The target is an aminotransferase class I/II-fold pyridoxal phosphate-dependent enzyme from Clostridioides difficile.

Target sequence, possibly one domain of the enzyme: MSQVQVIEFLKKYNLNEHIEKIRAEYKKRCLLMLDAMKKHFPEEAKYTEPDGGMFIWVELPESINVDDLLDKAIDAGVAYVSGESFFANNGPKNTMRLNYTTMSEEQIVKGVEILAEVIKKELNYACE

Starting nanobody, numbered sequentially rather than by an antibody scheme: EVQLVESGGGLVQAGGSLRLSCVASGITISNRFLAWYRQPPGNERDWVATIMTGHPNYADSVKGRFTVSRDNAKNTLYLQMNSLEPEDTATYYCWDGNNNIWGQGTLVTVSS

In silico complex, binder last:
Amino acid sequence: MSQVQVIEFLKKYNLNEHIEKIRAEYKKRCLLMLDAMKKHFPEEAKYTEPDGGMFIWVELPESINVDDLLDKAIDAGVAYVSGESFFANNGPKNTMRLNYTTMSEEQIVKGVEILAEVIKKELNYACE
Amino acid sequence: EVQLVESGGGLVQAGGSLRLSCVASGITISNRFLAWYRQPPGNERDWVATIMTGHPNYADSVKGRFTVSRDNAKNTLYLQMNSLEPEDTATYYCWDGNNNIWGQGTLVTVSS
Repeated sequence: MSQVQVIEFLKKYNLNEHIEKIRAEYKKRCLLMLDAMKKHFPEEAKYTEPDGGMFIWVELPESINVDDLLDKAIDAGVAYVSGESFFANNGPKNTMRLNYTTMSEEQIVKGVEILAEVIKKELNYACE
Repeated sequence: EVQLVESGGGLVQAGGSLRLSCVASGITISNRFLAWYRQPPGNERDWVATIMTGHPNYADSVKGRFTVSRDNAKNTLYLQMNSLEPEDTATYYCWDGNNNIWGQGTLVTVSS
């Protein structure tokens, strides 16, 4: 094995280690978000439970338009991507996409708590 | 390493039926936001149907004619297309919304 082949092997091996670190970090953030959603989201809010990846999707009752809700969420300090942006003009209006890959762990937990409160108010849940 | 592979497309006469399959690897399809899209020749990609946690939604143009479903044991998403019309002619794509990953597509041609 030539010295060039050894160097290329080590670079490739180091890249794989880096990818595994990123994947583990995203999985950790995904699980953190899912745990916070389990604790704080009302039962009417359904969500995906992926074992990794970049996004979690939330589906609210059909009566709730997440585009209308977004202003209230922003005023409370959180933002999300409306699912309608992925469905042209005729798709469901009650879905949203959450991205945990650009958030710190503290931002994830706080953001989920805030979003849960915004959703509960829209559903007219009693305080407590 | 996530991969989606569509199949089942072909030529069919108007009024006919086809079932499309999307086999996933590198993910399990349960608990995911999945969709079918289509791209008519020379046009933009249009949404067809979504399924999350078992609740399907459909574009108005296909409601009552198309049915999306999944078989977790086969890790496969299906699109049953009935009462096909020439306007349904398109390349059909499977989409994983949790990774934003697309399949390569399968062509459906509906002749009048």

All structures and changes in binding described here are computational predictions, not experimental observations.

## Design 1: F33S, N100L

With F33S in CDR1 and N100L in CDR3, the modelled interface deteriorates sharply, and no reliable binding pose emerges. In the starting nanobody, F33 rests against the target's W57, F87 and T95, while N100 only grazes target F55. A small, polar serine probably leaves that largely aromatic patch uncovered, though the two swaps are not tested apart. The starting sequence is kept.

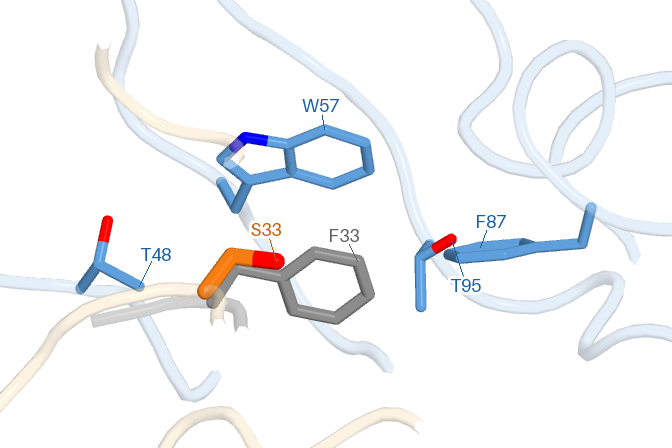
F33S beside target W57, F87 and T95, with the old side chain in gray, the new one in orange and target residues in blue. These views use one predicted model apiece and draw its polar contacts as dashes; the text goes by what most predictions agree on, which may be fewer bonds.

## Design 2: N31S, N99R

Swapping N31S in CDR1 and N99R in CDR3 is expected to hurt. The binder's S31 keeps the backbone hydrogen bond to target E49 and adds another to that residue's backbone, but no longer lies against it as asparagine does. R99 settles on target G53, which N99 only brushes. The lost packing on E49 may matter, but these small shifts do not clearly explain the result. Neither swap is kept.

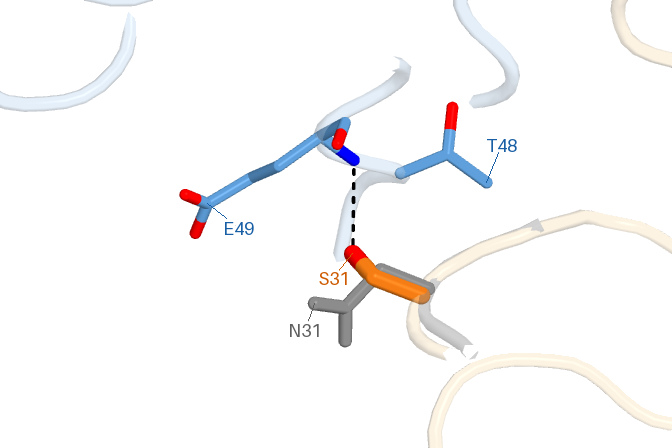
N31S with target T48 and E49.

## Design 3: R32G, N98F

R32G in CDR1 together with N98F in CDR3 is expected to hurt badly, and the nanobody cannot be placed with confidence. Its R32 normally forms a salt bridge with target D51. Its N98 hydrogen-bonds to target T48 and the backbone of M54 and F55, and nestles against T48 and P50. Glycine cannot make the salt bridge, and phenylalanine has no polar group to replace the amide, so either loss could be responsible. Both swaps are dropped.

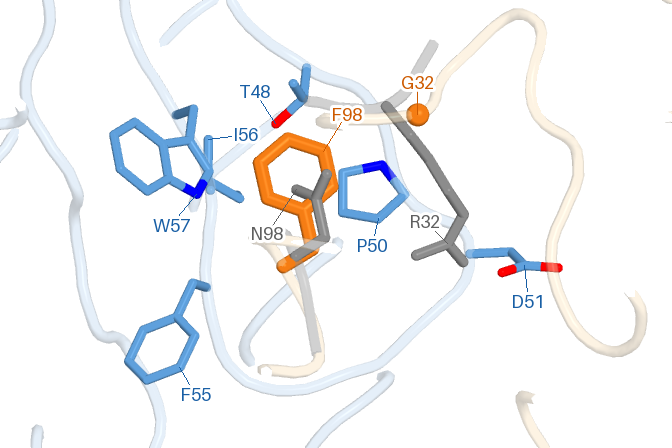
N98F and R32G, laid onto the earlier design's pose, with target T48, P50, D51 and F55.

## Design 4: T50R, M52T, G97S, N98L

The modelled interface deteriorates greatly with T50R and M52T in CDR2 plus G97S and N98L in CDR3, leaving no dependable pose. Before the swaps, binder T50 touches target F87, M52 spreads across target K46–T48 and W57–E59, and G97 hydrogen-bonds through its backbone to target W57. Threonine probably lacks methionine's reach, and leucine cannot make the side-chain hydrogen bonds of N98. No single swap can be blamed, and none is retained.

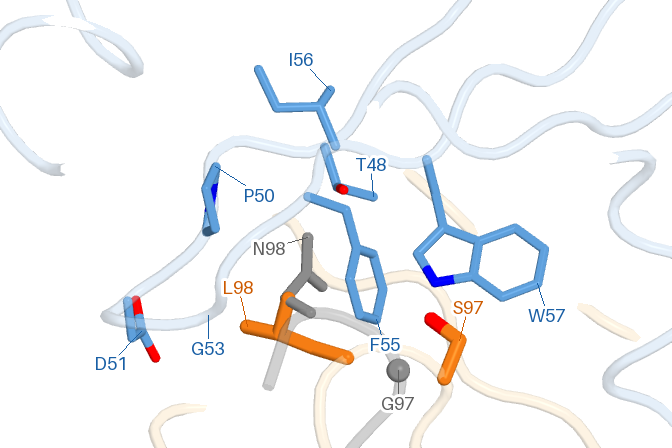
N98L and G97S near target T48, P50, F55 and W57.

## Design 5: N57T, Y58Q, G97Y, N98D

Combining N57T and Y58Q in CDR2 with G97Y and N98D in CDR3 is expected to hurt severely. The pose becomes uncertain. Binder N57 originally leans on target P92, and Y58 has no lasting contact. The likelier trouble is in CDR3, where tyrosine adds bulk at a close backbone contact and aspartate removes the amide's hydrogen-bond donor. The starting sequence remains the best design so far.

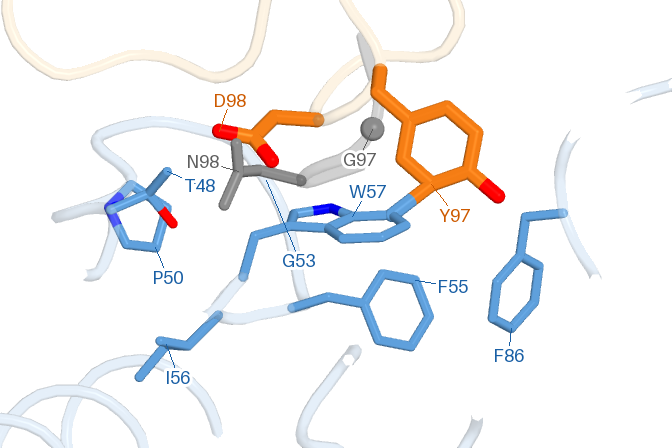
N98D and G97Y near target T48, P50, F55 and W57.

## Design 6: R32Y, Y58I, G97P, N98D

Under R32Y, Y58I, G97P and N98D, spread over all three CDRs, the modelled interface deteriorates. Binder Y32 rests on target P50 in place of the D51 salt bridge, and I58 stays out of contact. P97, which has no backbone NH, touches target W57 without the hydrogen bond. D98 contacts target F55 and bonds to W57, but gives up asparagine's links to T48 and the target backbone.

Elsewhere, binder Y37 trades its bond to target F86 for packing on F87, and W95 leaves target W57. New hydrogen bonds from binder R45 and N57 to target N89 and E59, respectively, apparently do not compensate. The swaps are discarded.

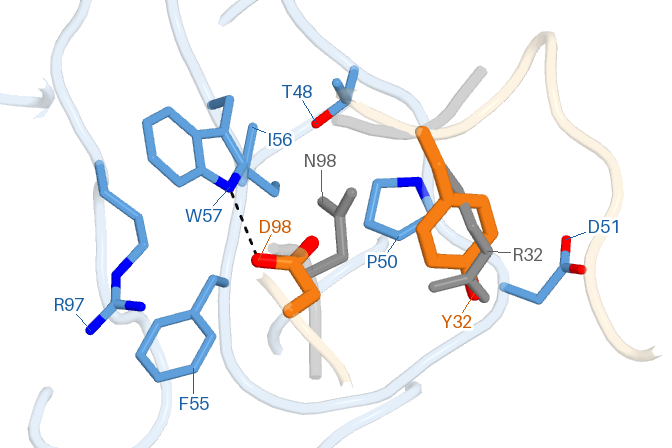
N98D and R32Y with target T48, P50, D51, F55 and W57.

## Design 7: T53H, G97F

T53H in CDR2 with G97F in CDR3 is expected to hurt, and gives no trustworthy pose. Binder T53 only skims target Y47 and E59, so there is little contact to lose there. A phenyl ring at position 97 may keep the binder's backbone from approaching target W57, although histidine could also contribute. Neither is carried forward.

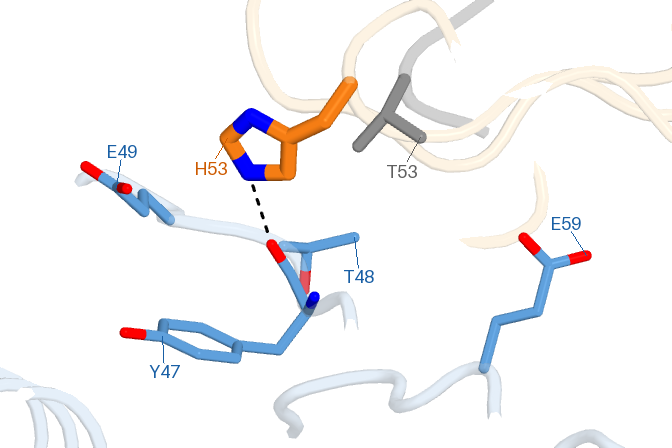
T53H near target Y47, T48, E49 and E59.

## Design 8: T50L, G97D

With T50L in CDR2 and G97D in CDR3, the modelled interface deteriorates. Binder L50 reaches target P92 as well as F87. D97 replaces the backbone bond to target W57 with a side-chain hydrogen bond and packing, and forms a salt bridge with the target's R97. However, binder M52 slips off target K46–T48 and toward T95. The added contacts seem to come at the price of a poorer fit for CDR2, and the starting sequence stays.

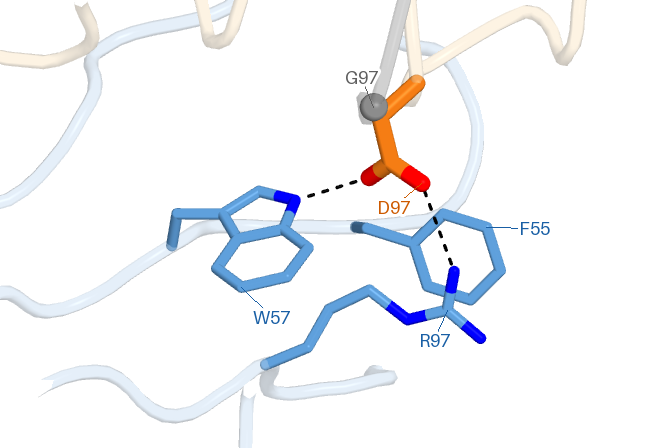
G97D with the target's F55, W57 and R97.

## Design 9: S30R, R32H, F33L, N57K

The modelled interface improves with S30R, R32H and F33L in CDR1 and N57K in CDR2. Binder K57 keeps the contact with target P92 and adds a salt bridge to E62, while framework residue D60 gains a hydrogen bond to target N90. L33 still covers target W57 and F87, though not T95, suggesting that an aliphatic side chain can serve here.

Binder R30 just reaches target E49, H32 exchanges the D51 salt bridge for packing on P50, and M52 loses target K46. The lysine's charge pairing is a plausible source of the gain, but it is not isolated. All four swaps enter the best design so far.

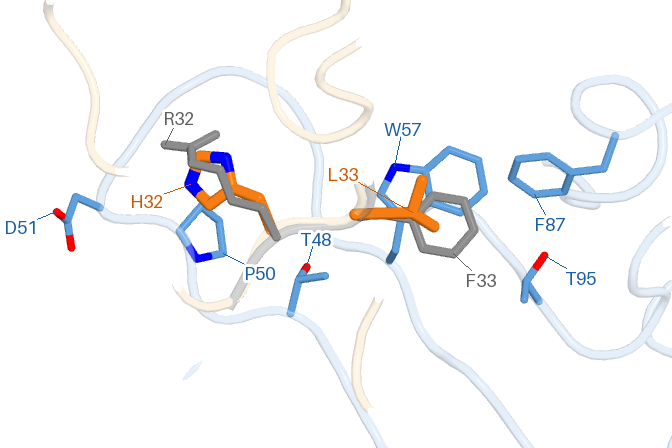
F33L and R32H with target P50, D51, W57, F87 and T95.

## Design 10: G54L, N100W

Adding G54L in CDR2 and N100W in CDR3 is expected to hurt. Binder L54 loses glycine's faint contact with target E59. W100 extends the contact at its position from target F55 to F86 and R97, while binder W95 shifts from F86 to F87. The new tryptophan may be displacing the existing one from a better position. Design 9 remains the best design so far.

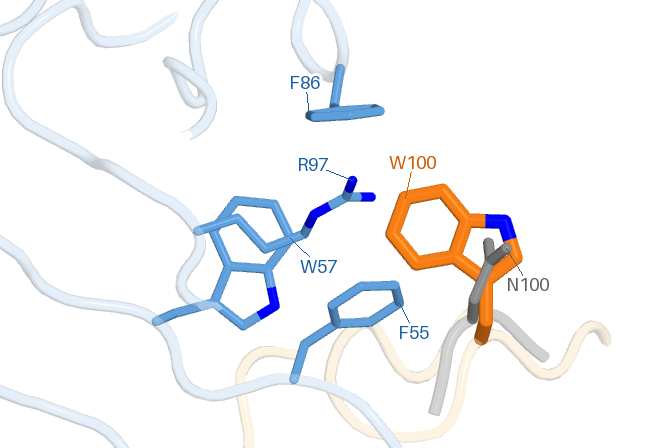
N100W with the target's F55, W57, F86 and R97.

## Design 11: T53W, W95L

T53W in CDR2 and W95L in CDR3 make the modelled interface deteriorate steeply, with no convincing pose. In design 9, binder T53 lies against target K46 and hydrogen-bonds to E59, and W95 spans target W57 and F86. Tryptophan may be too large for the first site and leucine too small for the second. Both swaps are left behind.

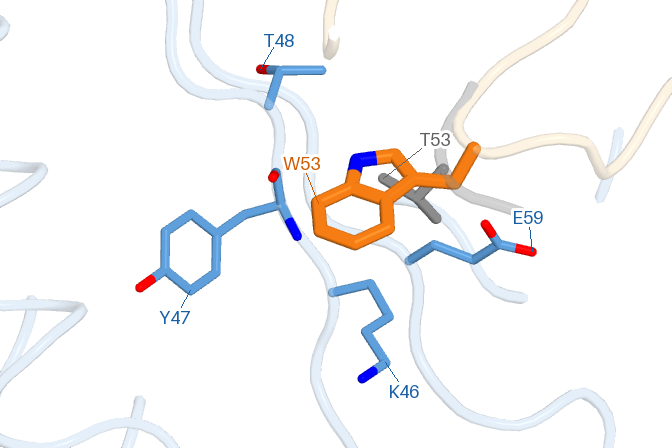
T53W near target K46, Y47, T48 and E59.

## Design 12: G97E, N98Q

The adjacent CDR3 swaps G97E and N98Q are expected to hurt a great deal, and the binding position is unresolved. Glutamine keeps the amide but is one methylene longer, which may misalign it with target T48 and the F55 backbone. Glutamate also puts bulk and charge where glycine meets target W57, so the two effects cannot be separated. Design 9 stands.

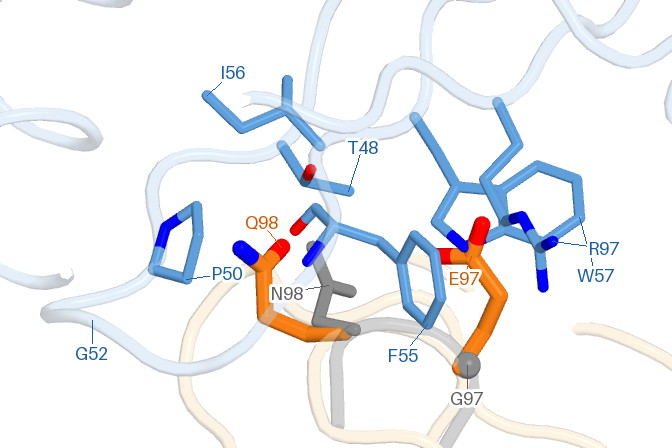
N98Q and G97E, laid onto the earlier design's pose, near the target's T48, F55, W57 and R97.

## Design 13: H32W, N98Y

When H32W in CDR1 is paired with N98Y in CDR3, the modelled interface deteriorates heavily. No firm pose is found. The binder's H32 and N98 both touch target P50, so larger rings at both positions could crowd that loop. Tyrosine is also unlikely to reproduce asparagine's short-reach hydrogen bonds. The pair is not kept.

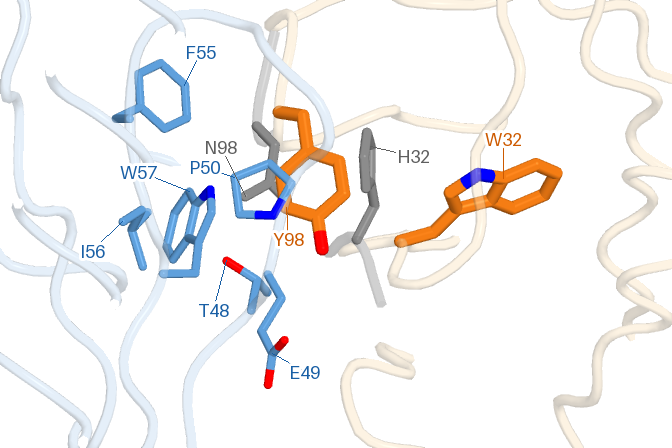
N98Y and H32W near target T48, P50, F55 and W57.

## Design 14: K57F, G97V

K57F in CDR2 with G97V in CDR3 is expected to hurt substantially, and the model cannot settle on a pose. Phenylalanine cannot maintain the binder's salt bridge to target E62. Branched valine may also obstruct the backbone bond to target W57. Either could account for the result, and both are dropped.

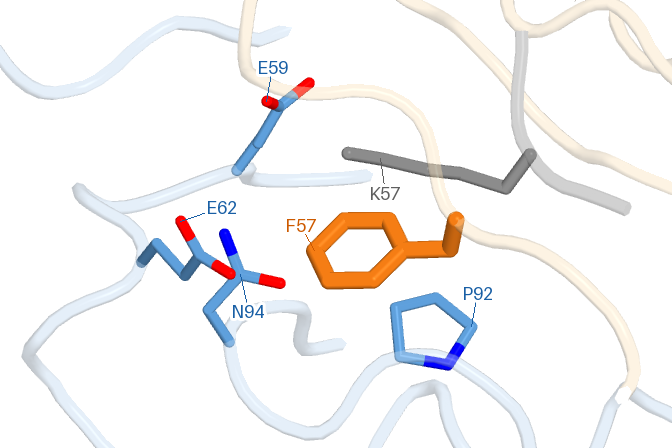
K57F near target E59, E62, P92 and N94.

## Design 15: T28S, G97R

After T28S in CDR1 and G97R in CDR3, the modelled interface deteriorates drastically and lacks a reliable pose. Binder T28 has only a glancing contact with target D51, and serine is a conservative replacement. That points, without proof, to the long arginine disturbing the close approach to target W57. Design 9 is still the best design so far.

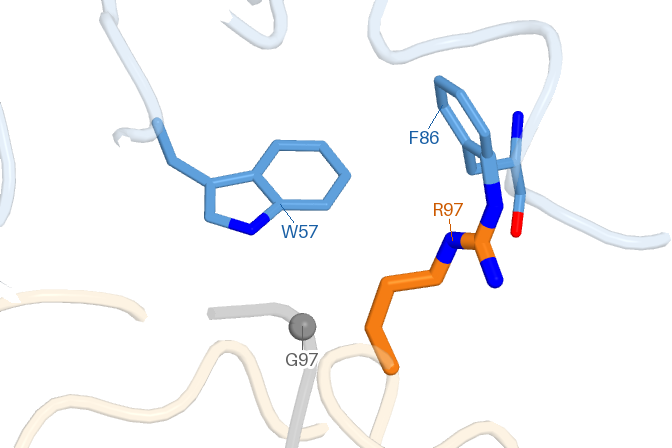
G97R near target W57 and F86.

## Design 16: H32R, N99S

H32R in CDR1 and N99S in CDR3 are expected to help. Returning to arginine gives up histidine's packing on target P50, but restores the salt bridge with D51 and adds a hydrogen bond to the G52 backbone. Binder T28 now also bonds to target D51 through both backbone and side chain. S99 stays at the fringe, near target G53 and M54. The polar network around D51 is the likely benefit, though serine's share is unknown. This becomes the best design so far.

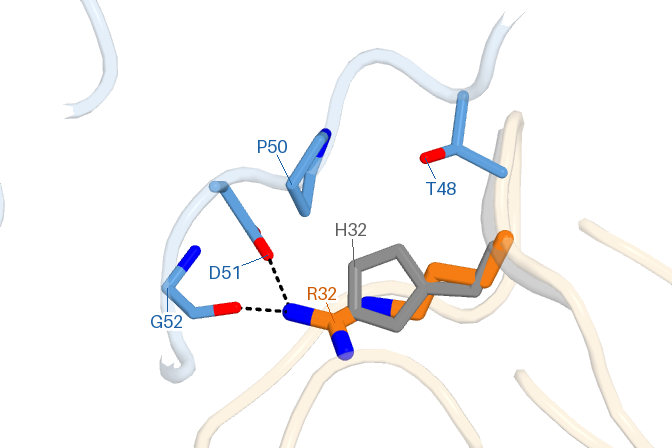
H32R with target P50, D51 and G52.

## Design 17: W95R, S99G

With W95R and S99G, both in CDR3, the modelled interface deteriorates markedly. Binder R95 touches target F86 and bonds to its backbone, but loses tryptophan's contact with target W57. Binder L33, A35 and Y37 close in on F86, and L33 leaves F87. G99 is as peripheral as serine. The aromatic cluster appears to repack poorly without the indole ring, so design 16 is retained.

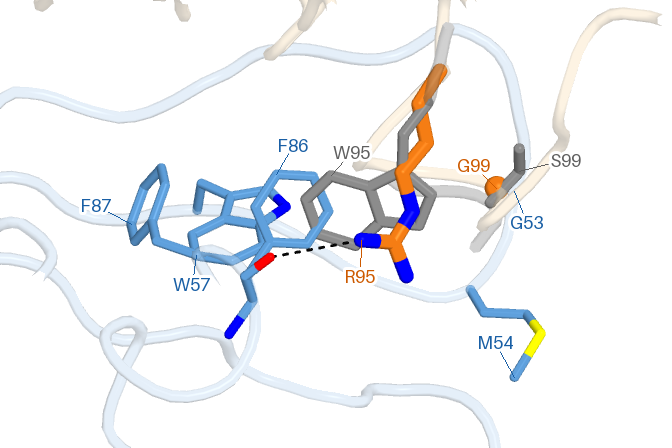
W95R and S99G with target G53, M54, W57, F86 and F87.

## Design 18: G54R, A59N, G97D, N98K

G54R and A59N in CDR2, combined with G97D and N98K in CDR3, are expected to hurt greatly. No credible pose remains. Binder G54 barely reaches target E59, and A59 makes no regular contact. The CDR3 swaps are more suspect, since they put charged side chains where glycine and asparagine bond closely to target W57, T48 and the nearby backbone. None is carried forward.

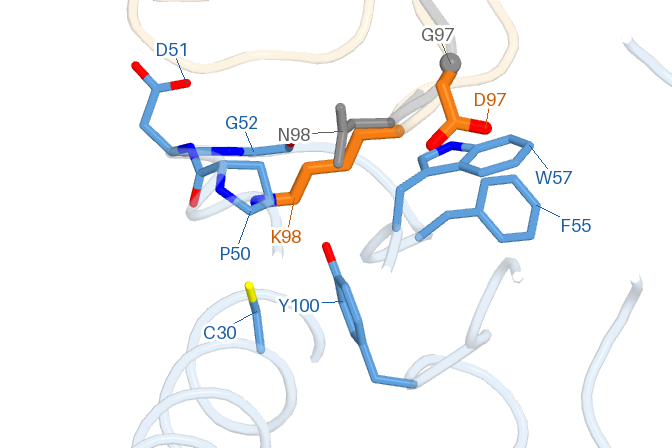
N98K and G97D, laid onto the earlier design's pose, near target P50, D51, F55 and W57.

## Design 19: N31K, H55G

With N31K in CDR1 and H55G in CDR2, the modelled interface improves. Binder K31 preserves both the backbone hydrogen bond and the packing on target E49, and adds a salt bridge to it. Position 55 has no stable contact before or after, but neighboring binder G54 gains a backbone hydrogen bond to target E59, perhaps because the loop is more flexible. Either swap may contribute, and both are kept.

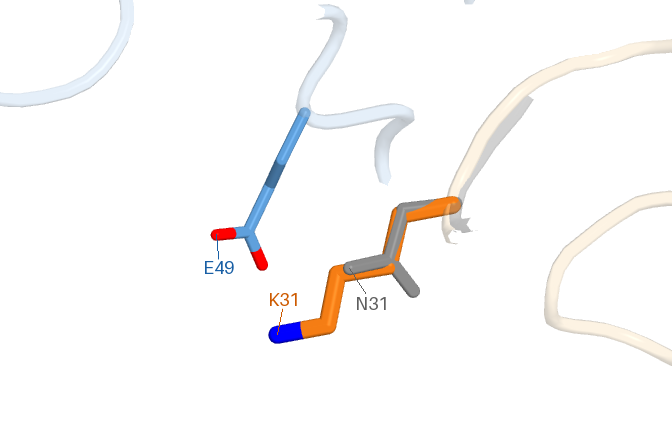
N31K with target E49.

## The resulting nanobody

Design 19 is the best overall, with a confidently predicted interface that improves greatly on the start. It carries S30R, N31K, F33L, H55G, N57K and N99S.

Final sequence: EVQLVESGGGLVQAGGSLRLSCVASGITIRKRLLAWYRQPPGNERDWVATIMTGGPKYADSVKGRFTVSRDNAKNTLYLQMNSLEPEDTATYYCWDGNSNIWGQGTLVTVSS

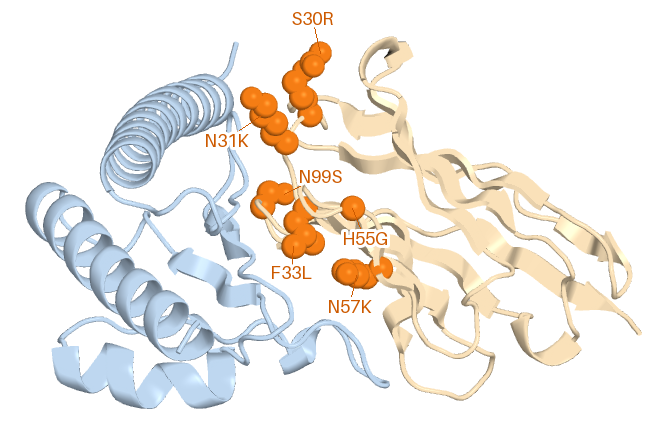
The final complex, with the target in pale blue, the binder in pale orange and side chains that differ from the start as orange spheres.

## What this target wants

The predictions favor a hydrophobic center over the target's W57, F86 and F87. The binder supplies it with a large aromatic at W95 and leucine or phenylalanine at position 33, supported by W47 and T50 on target F87 and by Y37 bonding to the F86 backbone. The long, flexible M52 covers target Y47, T48 and W57–E59.

In CDR3, they favor glycine at 97, whose backbone bonds to target W57, and asparagine at 98, which bonds to target T48 and the M54–F55 backbone. Every design that replaces either does worse, although each also carries another swap.

Around this center, the predictions favor positive side chains facing the target's acidic residues: binder K31 at E49, R32 at D51 and K57 at E62. Hydrogen bonds from binder T28, G54 and D60 to target D51, E59 and N90, respectively, complete the rim.

The changes to avoid, on these predictions, are adding a side chain at binder position 97, altering N98, replacing W95, or making position 33 small and polar. Extra contacts, even a salt bridge, are not expected to help when the existing packing is displaced along the way.